User: A phenylalanine on a strand, flanked by helices, marks this site on a bacterial response regulatory domain-containing protein.

The target sequence is: MNVLIVDDALVIRKNLTKFFNNLGHKVLSEAKNGAEAVVLCKTINEKIDLITMDITMPEMDGIEATKLIKEILPDVNIIMITSHGQEELVSESLKVGAKNFVLKPITEEKLEHVIGTLYKEYAKEEDEELIDEA

The starting minibinder is: HSLSEEEEEKVYRDLLRAFIKFNNFFLAGEAKKDPKEFRKLRKKLEKEFEKVEGLSEERKEIAAKMKERMNEYVELVQ

Predicted structure:
């Protein structure tokens, strides 16, 4: 799975990159705000399967970025990353087309479960290919 | 300010909180570990969905997306 990570906090981006890599997924790039994320969605030539999007960021927030990105990449899965007390922002995220939201802190186990929820159909297809190679 | 406006805001806020709690419980991998709590959270969320008729059309649309998500998670736990 090809992933774009969007968060203004370096520590969070490094943790998420580690978690995705440990789970066998490729982090194509990182963005520190919504505007960078939009540019990357326009310029990256590889298919972006999943975007993790922090909801509150300076300059362009995650809700505005999600709206713009869904216009560019209508099929991409966007997971909003939220904190406690952000109920109205969660509401707005769903309105603009976010696939889901996940509460901080993000652990590798939680991320694995979230991905497993999204990818059950793709995981079956990969297993069939591995079986055929035998 | 009418009571219906205050009541609509409370109904929507209660729905959002119930949905967020349900969603976070599922995504933390807890639904199969504690199916009794999952059923309790589901029933509370279903009860909040019964109150959506009084919401604005915009909020009803968002509630429909929440309900679709709830149904997807219930399918996955079966």
């Amino acid at each position: 799975m090809n992933v774009l990570i969007v968060d203004d906090a370096l520590v969070i981006r490094k943790n998420l990159t580690k978690f995705f890599n440990n789970l066998g997924h490729k982090v194509l790039s990182e963005a520190k705000n919504g505007a960078e994320a939009v540019v990357l969605c326009k310029t990256i030539n590889e298919k972006i399967d999943l975007i993790t999007m922090d909801i509150t960021m300076p300059e362009m927030d995650g809700i505005e970025a999600t709206k713009l990105i869904k216009e560019i990449l209508p099929d991409v899965n966007i997971i909003m990353i939220t904190s406690h007390g952000q109920e109205e922002l969660v509401s707005e995220s769903l309105k603009v087309g976010a696939k889901n939201f996940v509460l901080k802190p993000i652990t590798e186990e939680k991320l694995e479960h979230v991905i497993g929820t999204l990818y059950k159909e793709y995981a079956k297809e990969e297993d069939e290919e591995l079986i055929d190679e035998a | 300010h009418s009571l219906s406006e205050e009541e609509e805001e409370k109904v929507y806020r209660d729905l959002l909180r119930a949905f967020i709690k349900f969603n976070n419980f599922f995504l933390a991998g807890e639904a199969k570990k504690d199916p009794k709590e999952f059923r309790k959270l589901r029933k509370k969320l279903e009860k909040e969905f019964e109150k959506v008729e009084g919401l604005s059309e915009e909020r009803k649309e968002i509630a429909a997306k929440m309900k679709e998500r709830m149904n997807e998670y219930v399918e996955l736990v079966q």

How do they meet?

Model: The binder's first helix lies against that residue, the target's Phe101, and also reaches target Glu87, Ser91 and Val114. Its third helix meets target Leu94, Lys95 and Lys120. All structures and binding effects here are computed, so experiments might show something different.

User: Take the starting binder as the template, updated whenever a variant improves on it. True or false: changing asparagine 23 to aspartate would cost it some binding.

Model: True, a large loss is predicted. In the first helix, Asn23 hydrogen-bonds to target Asn100 and the backbone of Phe101, while the variant has no reliable placement. Aspartate adds a charge and lacks the amide's hydrogen-bond donor, which may make it a poor partner for this strand.

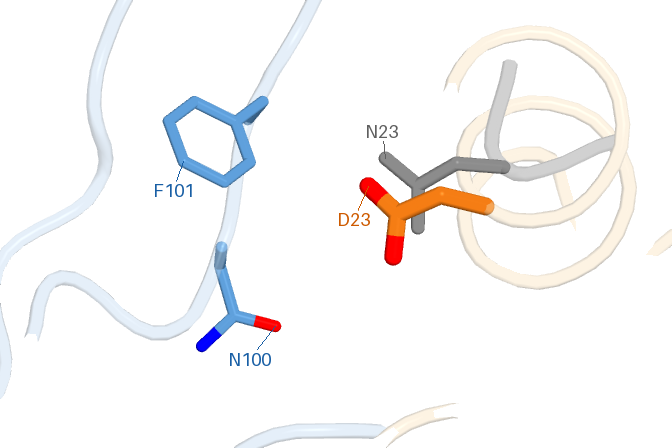
Asparagine 23 to aspartate, with the old side chain gray, the new one orange, and target Asn100 and Phe101 blue. Dashes in these pictures mark polar contacts in a single prediction; a bond that most other predictions lack is treated as absent in the text.

User: What does glutamate 58 to tyrosine do to affinity?

Model: It reduces predicted affinity. Glu58, in the third helix, forms a salt bridge with target Lys95. The variant's position is uncertain, but a neutral ring presumably cannot supply that charge pairing.

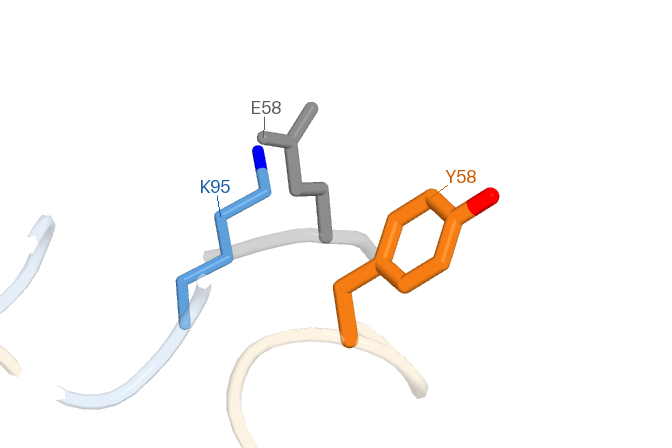
Glutamate 58 to tyrosine, beside target Lys95.

User: Classify the isoleucine 62 to alanine variant as affinity-enhancing, affinity-reducing or neutral.

Model: Affinity-reducing, as modelled. Ile62, also in the third helix, rests against target Leu94 and Lys95. No dependable complex emerges with alanine, whose methyl group is probably too short to fill the space.

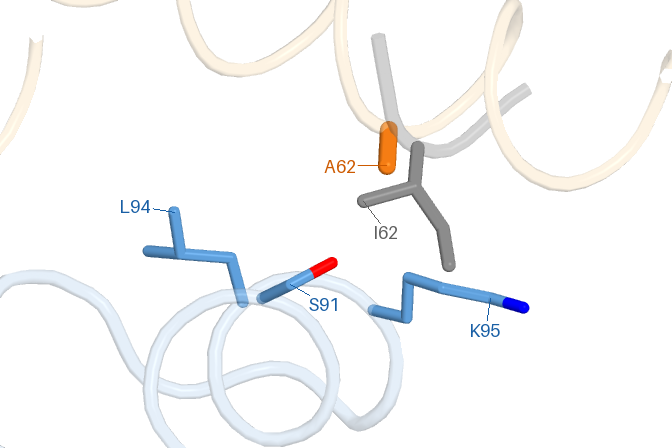
Isoleucine 62 to alanine, with target Ser91, Leu94 and Lys95.

User: Would leucine 16 to tyrosine hurt how this binder sticks?

Model: Yes, it is predicted to hurt badly. Leu16 fits against target Glu87 and Ser91 from the first helix. The variant cannot be placed with confidence, perhaps because the ring is too bulky there.

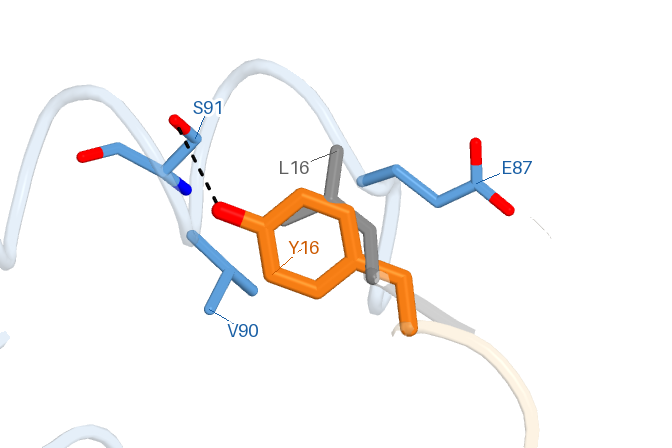
Leucine 16 to tyrosine, with target Glu87, Val90 and Ser91.

User: Leucine 16 to asparagine: keep or toss?

Model: Toss; predicted binding worsens greatly, again without a trustworthy arrangement. Since a small polar residue fares poorly too, the surface at target Glu87 and Ser91 seems to favor leucine's combination of size and nonpolar character.

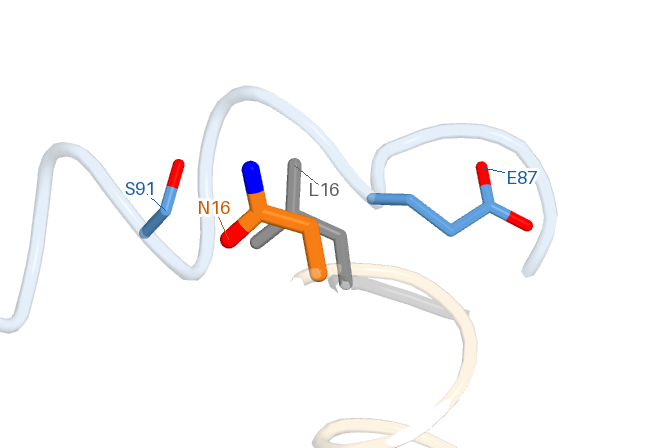
Leucine 16 to asparagine, beside target Glu87 and Ser91.

User: True or false: arginine 17 to glutamine would cost some binding.

Model: False; predicted binding is about the same, and the template stays. Arg17, in the first helix, forms a salt bridge with target Glu87. Glutamine still lies against that residue and offers a hydrogen bond, which may compensate.

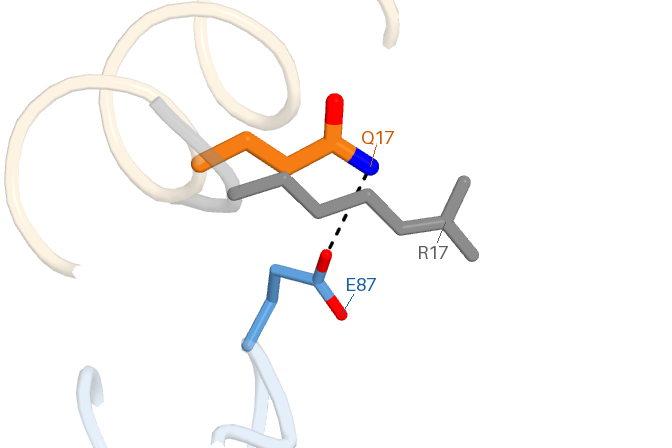
Arginine 17 to glutamine, beside target Glu87.

User: What does isoleucine 62 to valine do to affinity?

Model: It raises predicted affinity, so Val62 enters the template. Valine touches target Leu94 and Lys95 just as isoleucine does, so the contacts do not explain the gain. Together with the alanine result, it suggests that an intermediate size fits best.

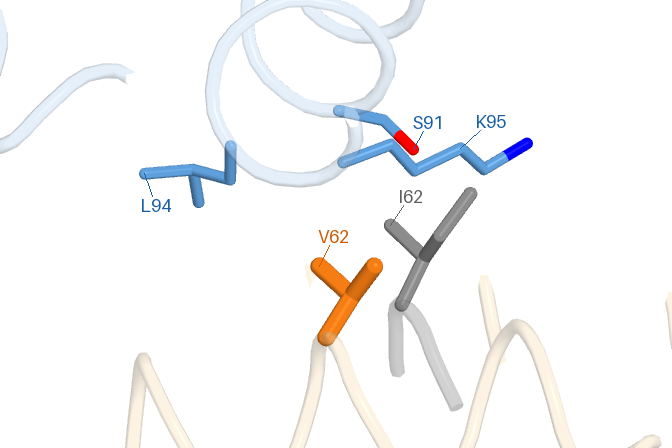
Isoleucine 62 to valine, with target Ser91, Leu94 and Lys95.

User: How would you classify the leucine 27 to valine variant?

Model: Affinity-reducing, by prediction. In the template's first helix, Leu27 touches target His113 and Val114, and its backbone hydrogen-bonds to His113. Valine keeps Val114 but trades His113 for target Val102. Binder Leu16 also loses target Glu87, and binder Asn23 its bond to target Asn100, so the shorter, branched side chain may shift how the helix sits.

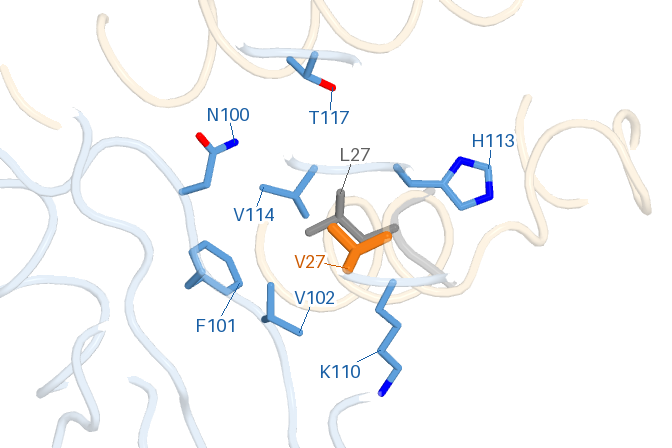
Leucine 27 to valine, with target residues including Val102, His113 and Val114.

User: Would glutamate 58 to leucine hurt binding?

Model: Yes, it is expected to. Leucine still leans on target Lys95 but cannot form the salt bridge. Elsewhere, binder Arg69 gains a hydrogen bond to target Asn100, while binder Asn23 and Leu27 lose theirs to target Asn100 and His113, respectively. Both neutral replacements of Glu58 do worse, suggesting that its charge matters.

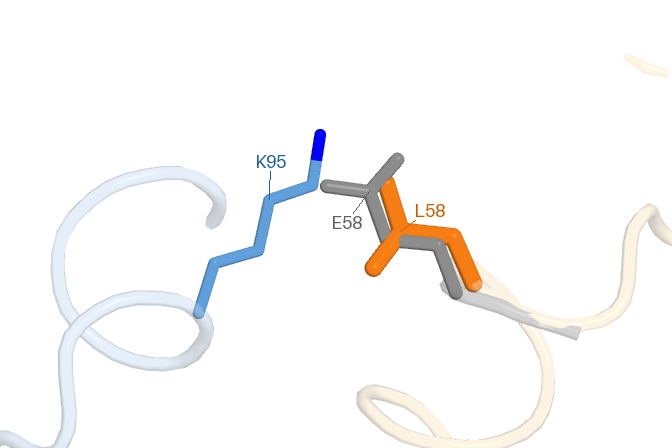
Glutamate 58 to leucine, beside target Lys95.

User: Asparagine 23 to tyrosine: keep or toss?

Model: Toss; computed binding is far worse. The variant has no convincing position on the target. Like aspartate, tyrosine probably cannot reproduce the small amide's hydrogen bonding at target Asn100 and Phe101, and it adds considerable bulk.

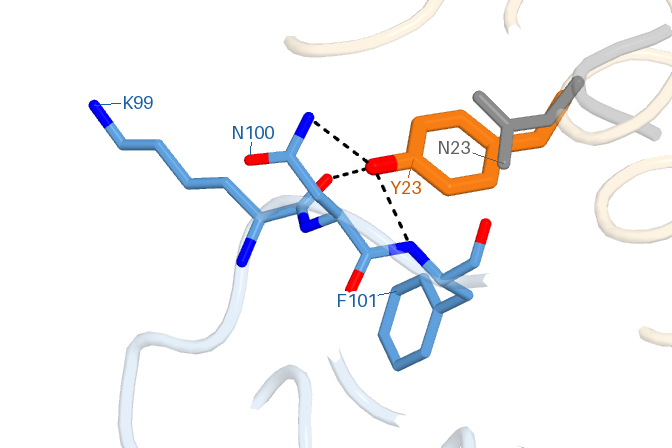
Asparagine 23 to tyrosine, with target Lys99, Asn100 and Phe101.

User: True or false: phenylalanine 26 to tyrosine would cost some binding.

Model: False; it gains predicted binding, and Tyr26 joins the template. Phe26, in the first helix, rests on target Thr117, whereas tyrosine only grazes Thr117 and His113. A hydroxyl may suit these polar neighbors, but such light contact does not account for the improvement.

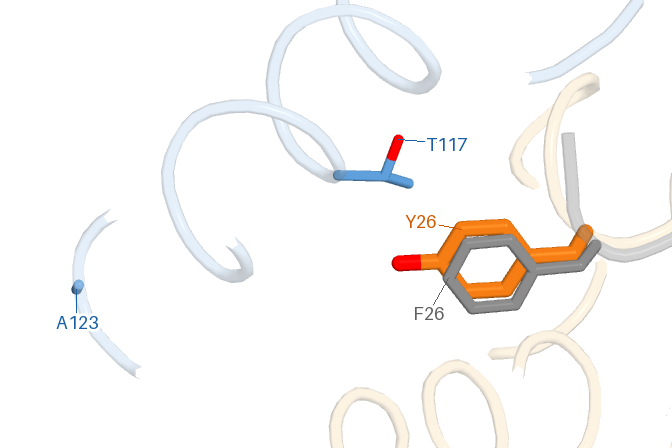
Phenylalanine 26 to tyrosine, with target Thr117 and Ala123.

User: What does isoleucine 20 to glutamate do to affinity?

Model: It sharply reduces predicted affinity. From the first helix, Ile20 nestles among target Glu87, Val90, Phe101 and Leu103. The variant yields no reliable complex, plausibly because it puts a negative charge into a largely nonpolar patch beside another glutamate.

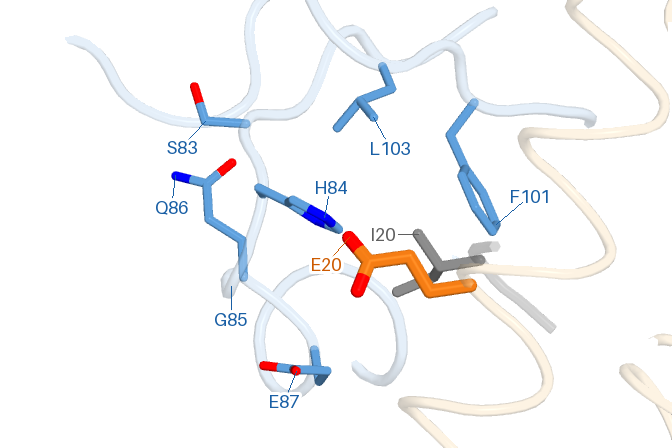
Isoleucine 20 to glutamate, with target residues including Glu87, Phe101 and Leu103.

User: Classify the leucine 27 to glutamine variant.

Model: Affinity-enhancing in the predictions, so the template takes Gln27. It keeps leucine's contact with target Val114 and gives up target His113. Binder Tyr26 now settles against His113, bonds to it through its own backbone, and hydrogen-bonds to target Thr117. Those gains may outweigh the losses: binder Phe19 and Ile20 leave target Phe101, and binder Asn23 loses its bond to target Asn100.

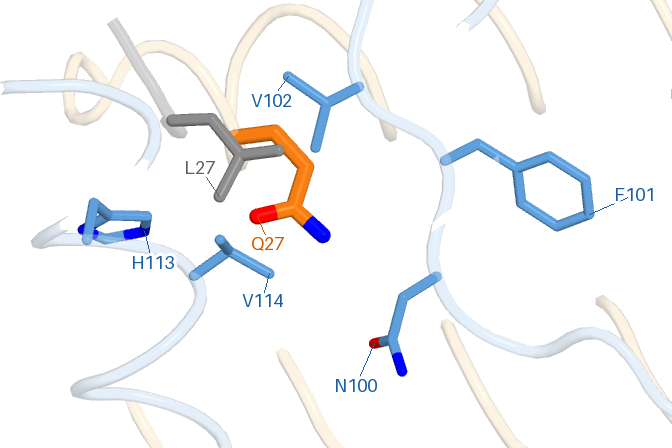
Leucine 27 to glutamine, with target residues including Val102, His113 and Val114.

User: Would arginine 69 to valine hurt how the binder sticks?

Model: Yes, it is predicted to hurt. From the third helix, Arg69 hydrogen-bonds to target Asn100 and the Lys99 backbone and forms a salt bridge with target Glu121, despite Lys99's like charge. Valine merely rests on Asn100. Binder Arg13, Phe19 and Ile20 gain packing, but binder Tyr26 loses its hydrogen bonds and Asn24 its contact with target Leu103. Arginine's long polar reach seems hard to replace.

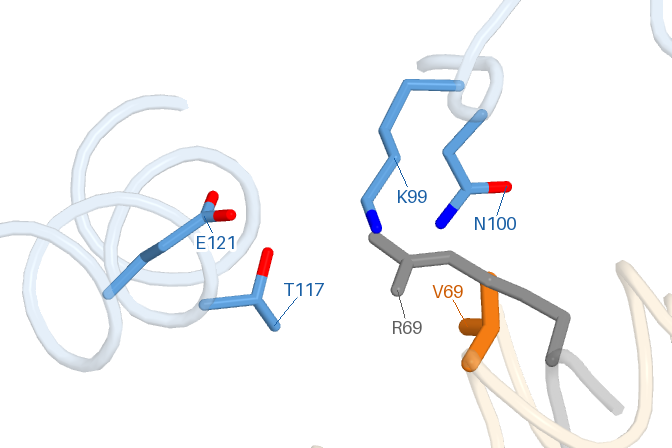
Arginine 69 to valine, with target Lys99, Asn100, Thr117 and Glu121.

User: Glutamate 48 to tyrosine: keep or toss?

Model: Either; predicted binding is essentially unaffected, and the template retains Glu48. Neither side chain makes lasting contact with the target from this position in the second helix.

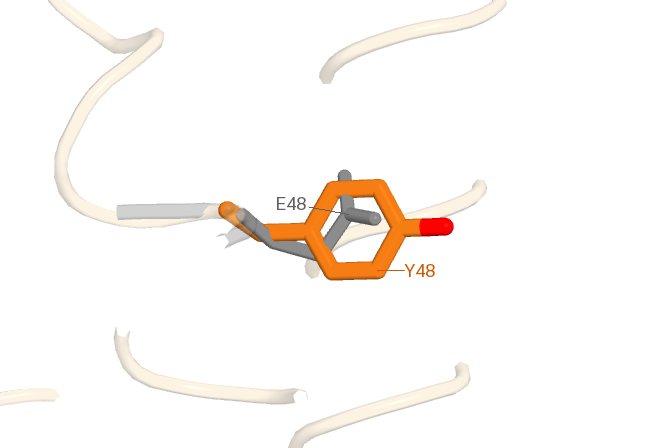
Glutamate 48 to tyrosine, with no target residue near enough to draw.

User: True or false: leucine 76 to valine would cost some binding.

Model: True, and the predicted loss is large. Near the end of the third helix, Leu76 lies against target Lys120 and Glu121, while the shorter valine only brushes Lys120. Binder Leu16 and Arg17 also lose their contacts with target Glu87, including the salt bridge, so the replacement may disturb the seating of the whole binder.

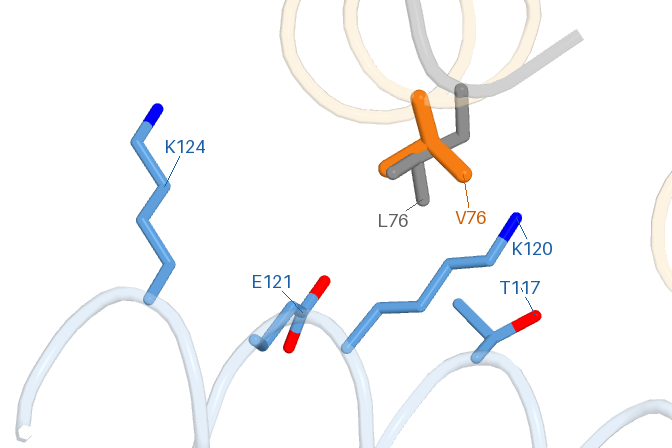
Leucine 76 to valine, with target Thr117, Lys120, Glu121 and Lys124.

User: What does lysine 21 to alanine do to affinity?

Model: It leaves predicted affinity about where it is, and Lys21 stays. Although this position is in the first helix, neither residue steadily engages the target.

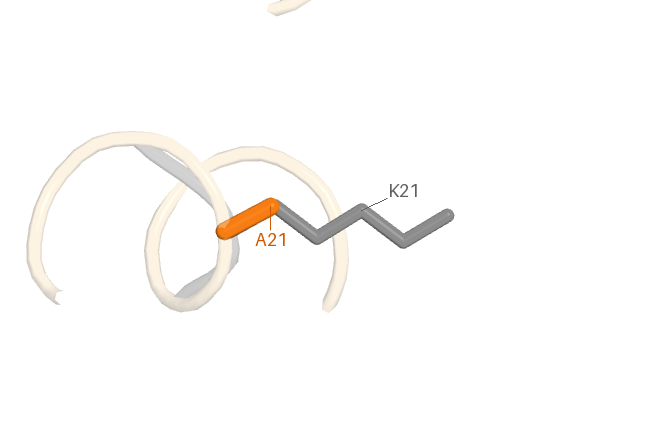
Lysine 21 to alanine, with no target residue close enough to show.

User: Classify the lysine 40 to arginine variant.

Model: Neutral, as modelled, so the template is unchanged. The replacement preserves the charge at a second-helix position that has no persistent target contact before or after.

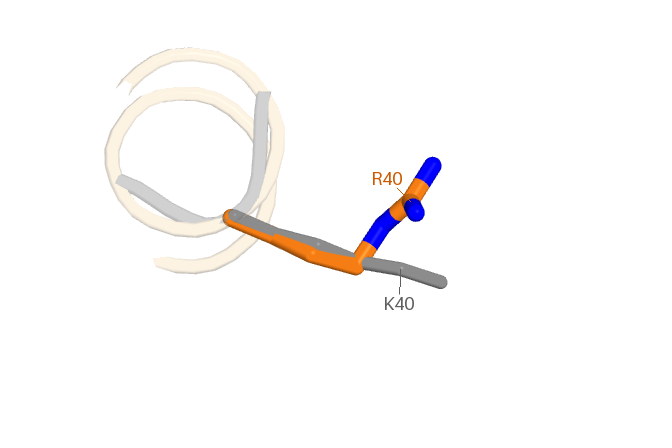
Lysine 40 to arginine, with no target residue within drawing range.

User: Which design is best overall?

Model: The one carrying Tyr26, Gln27 and Val62, which is predicted to bind far better than the start and has a confidently modelled interface.

Its sequence is: HSLSEEEEEKVYRDLLRAFIKFNNFYQAGEAKKDPKEFRKLRKKLEKEFEKVEGLSEERKEVAAKMKERMNEYVELVQ

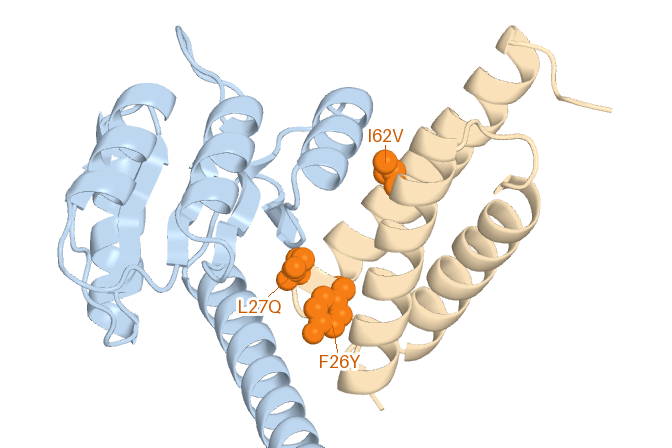
The final complex, with the target pale blue, the binder pale orange, and side chains that differ from the start as orange spheres.

User: What does this target want from a binder?

Model: On the binder's first helix, the predictions favor nonpolar Leu16 and Ile20 against the target surface around Glu87, Val90 and Ser91, and the small amide of Asn23 at the backbone of target Phe101. Further along, they favor the polar groups of Tyr26 and Gln27 near target His113, Val114 and Thr117.

On the third helix, they favor a negative charge at 58 for target Lys95, a compact valine at 62 against target Leu94 and Lys95, arginine at 69 for target Lys99, Asn100 and Glu121, and leucine's reach at 76 toward target Lys120. Binder positions 17, 21, 40 and 48 tolerate the one replacement tried at each.

The predictions disfavor a negative charge at binder position 20 or 23, a bulky ring at 16 or 23, a small polar residue at 16, and loss of the charge at 58. They also argue against shrinking 62 to alanine, or 27, 69 or 76 to valine.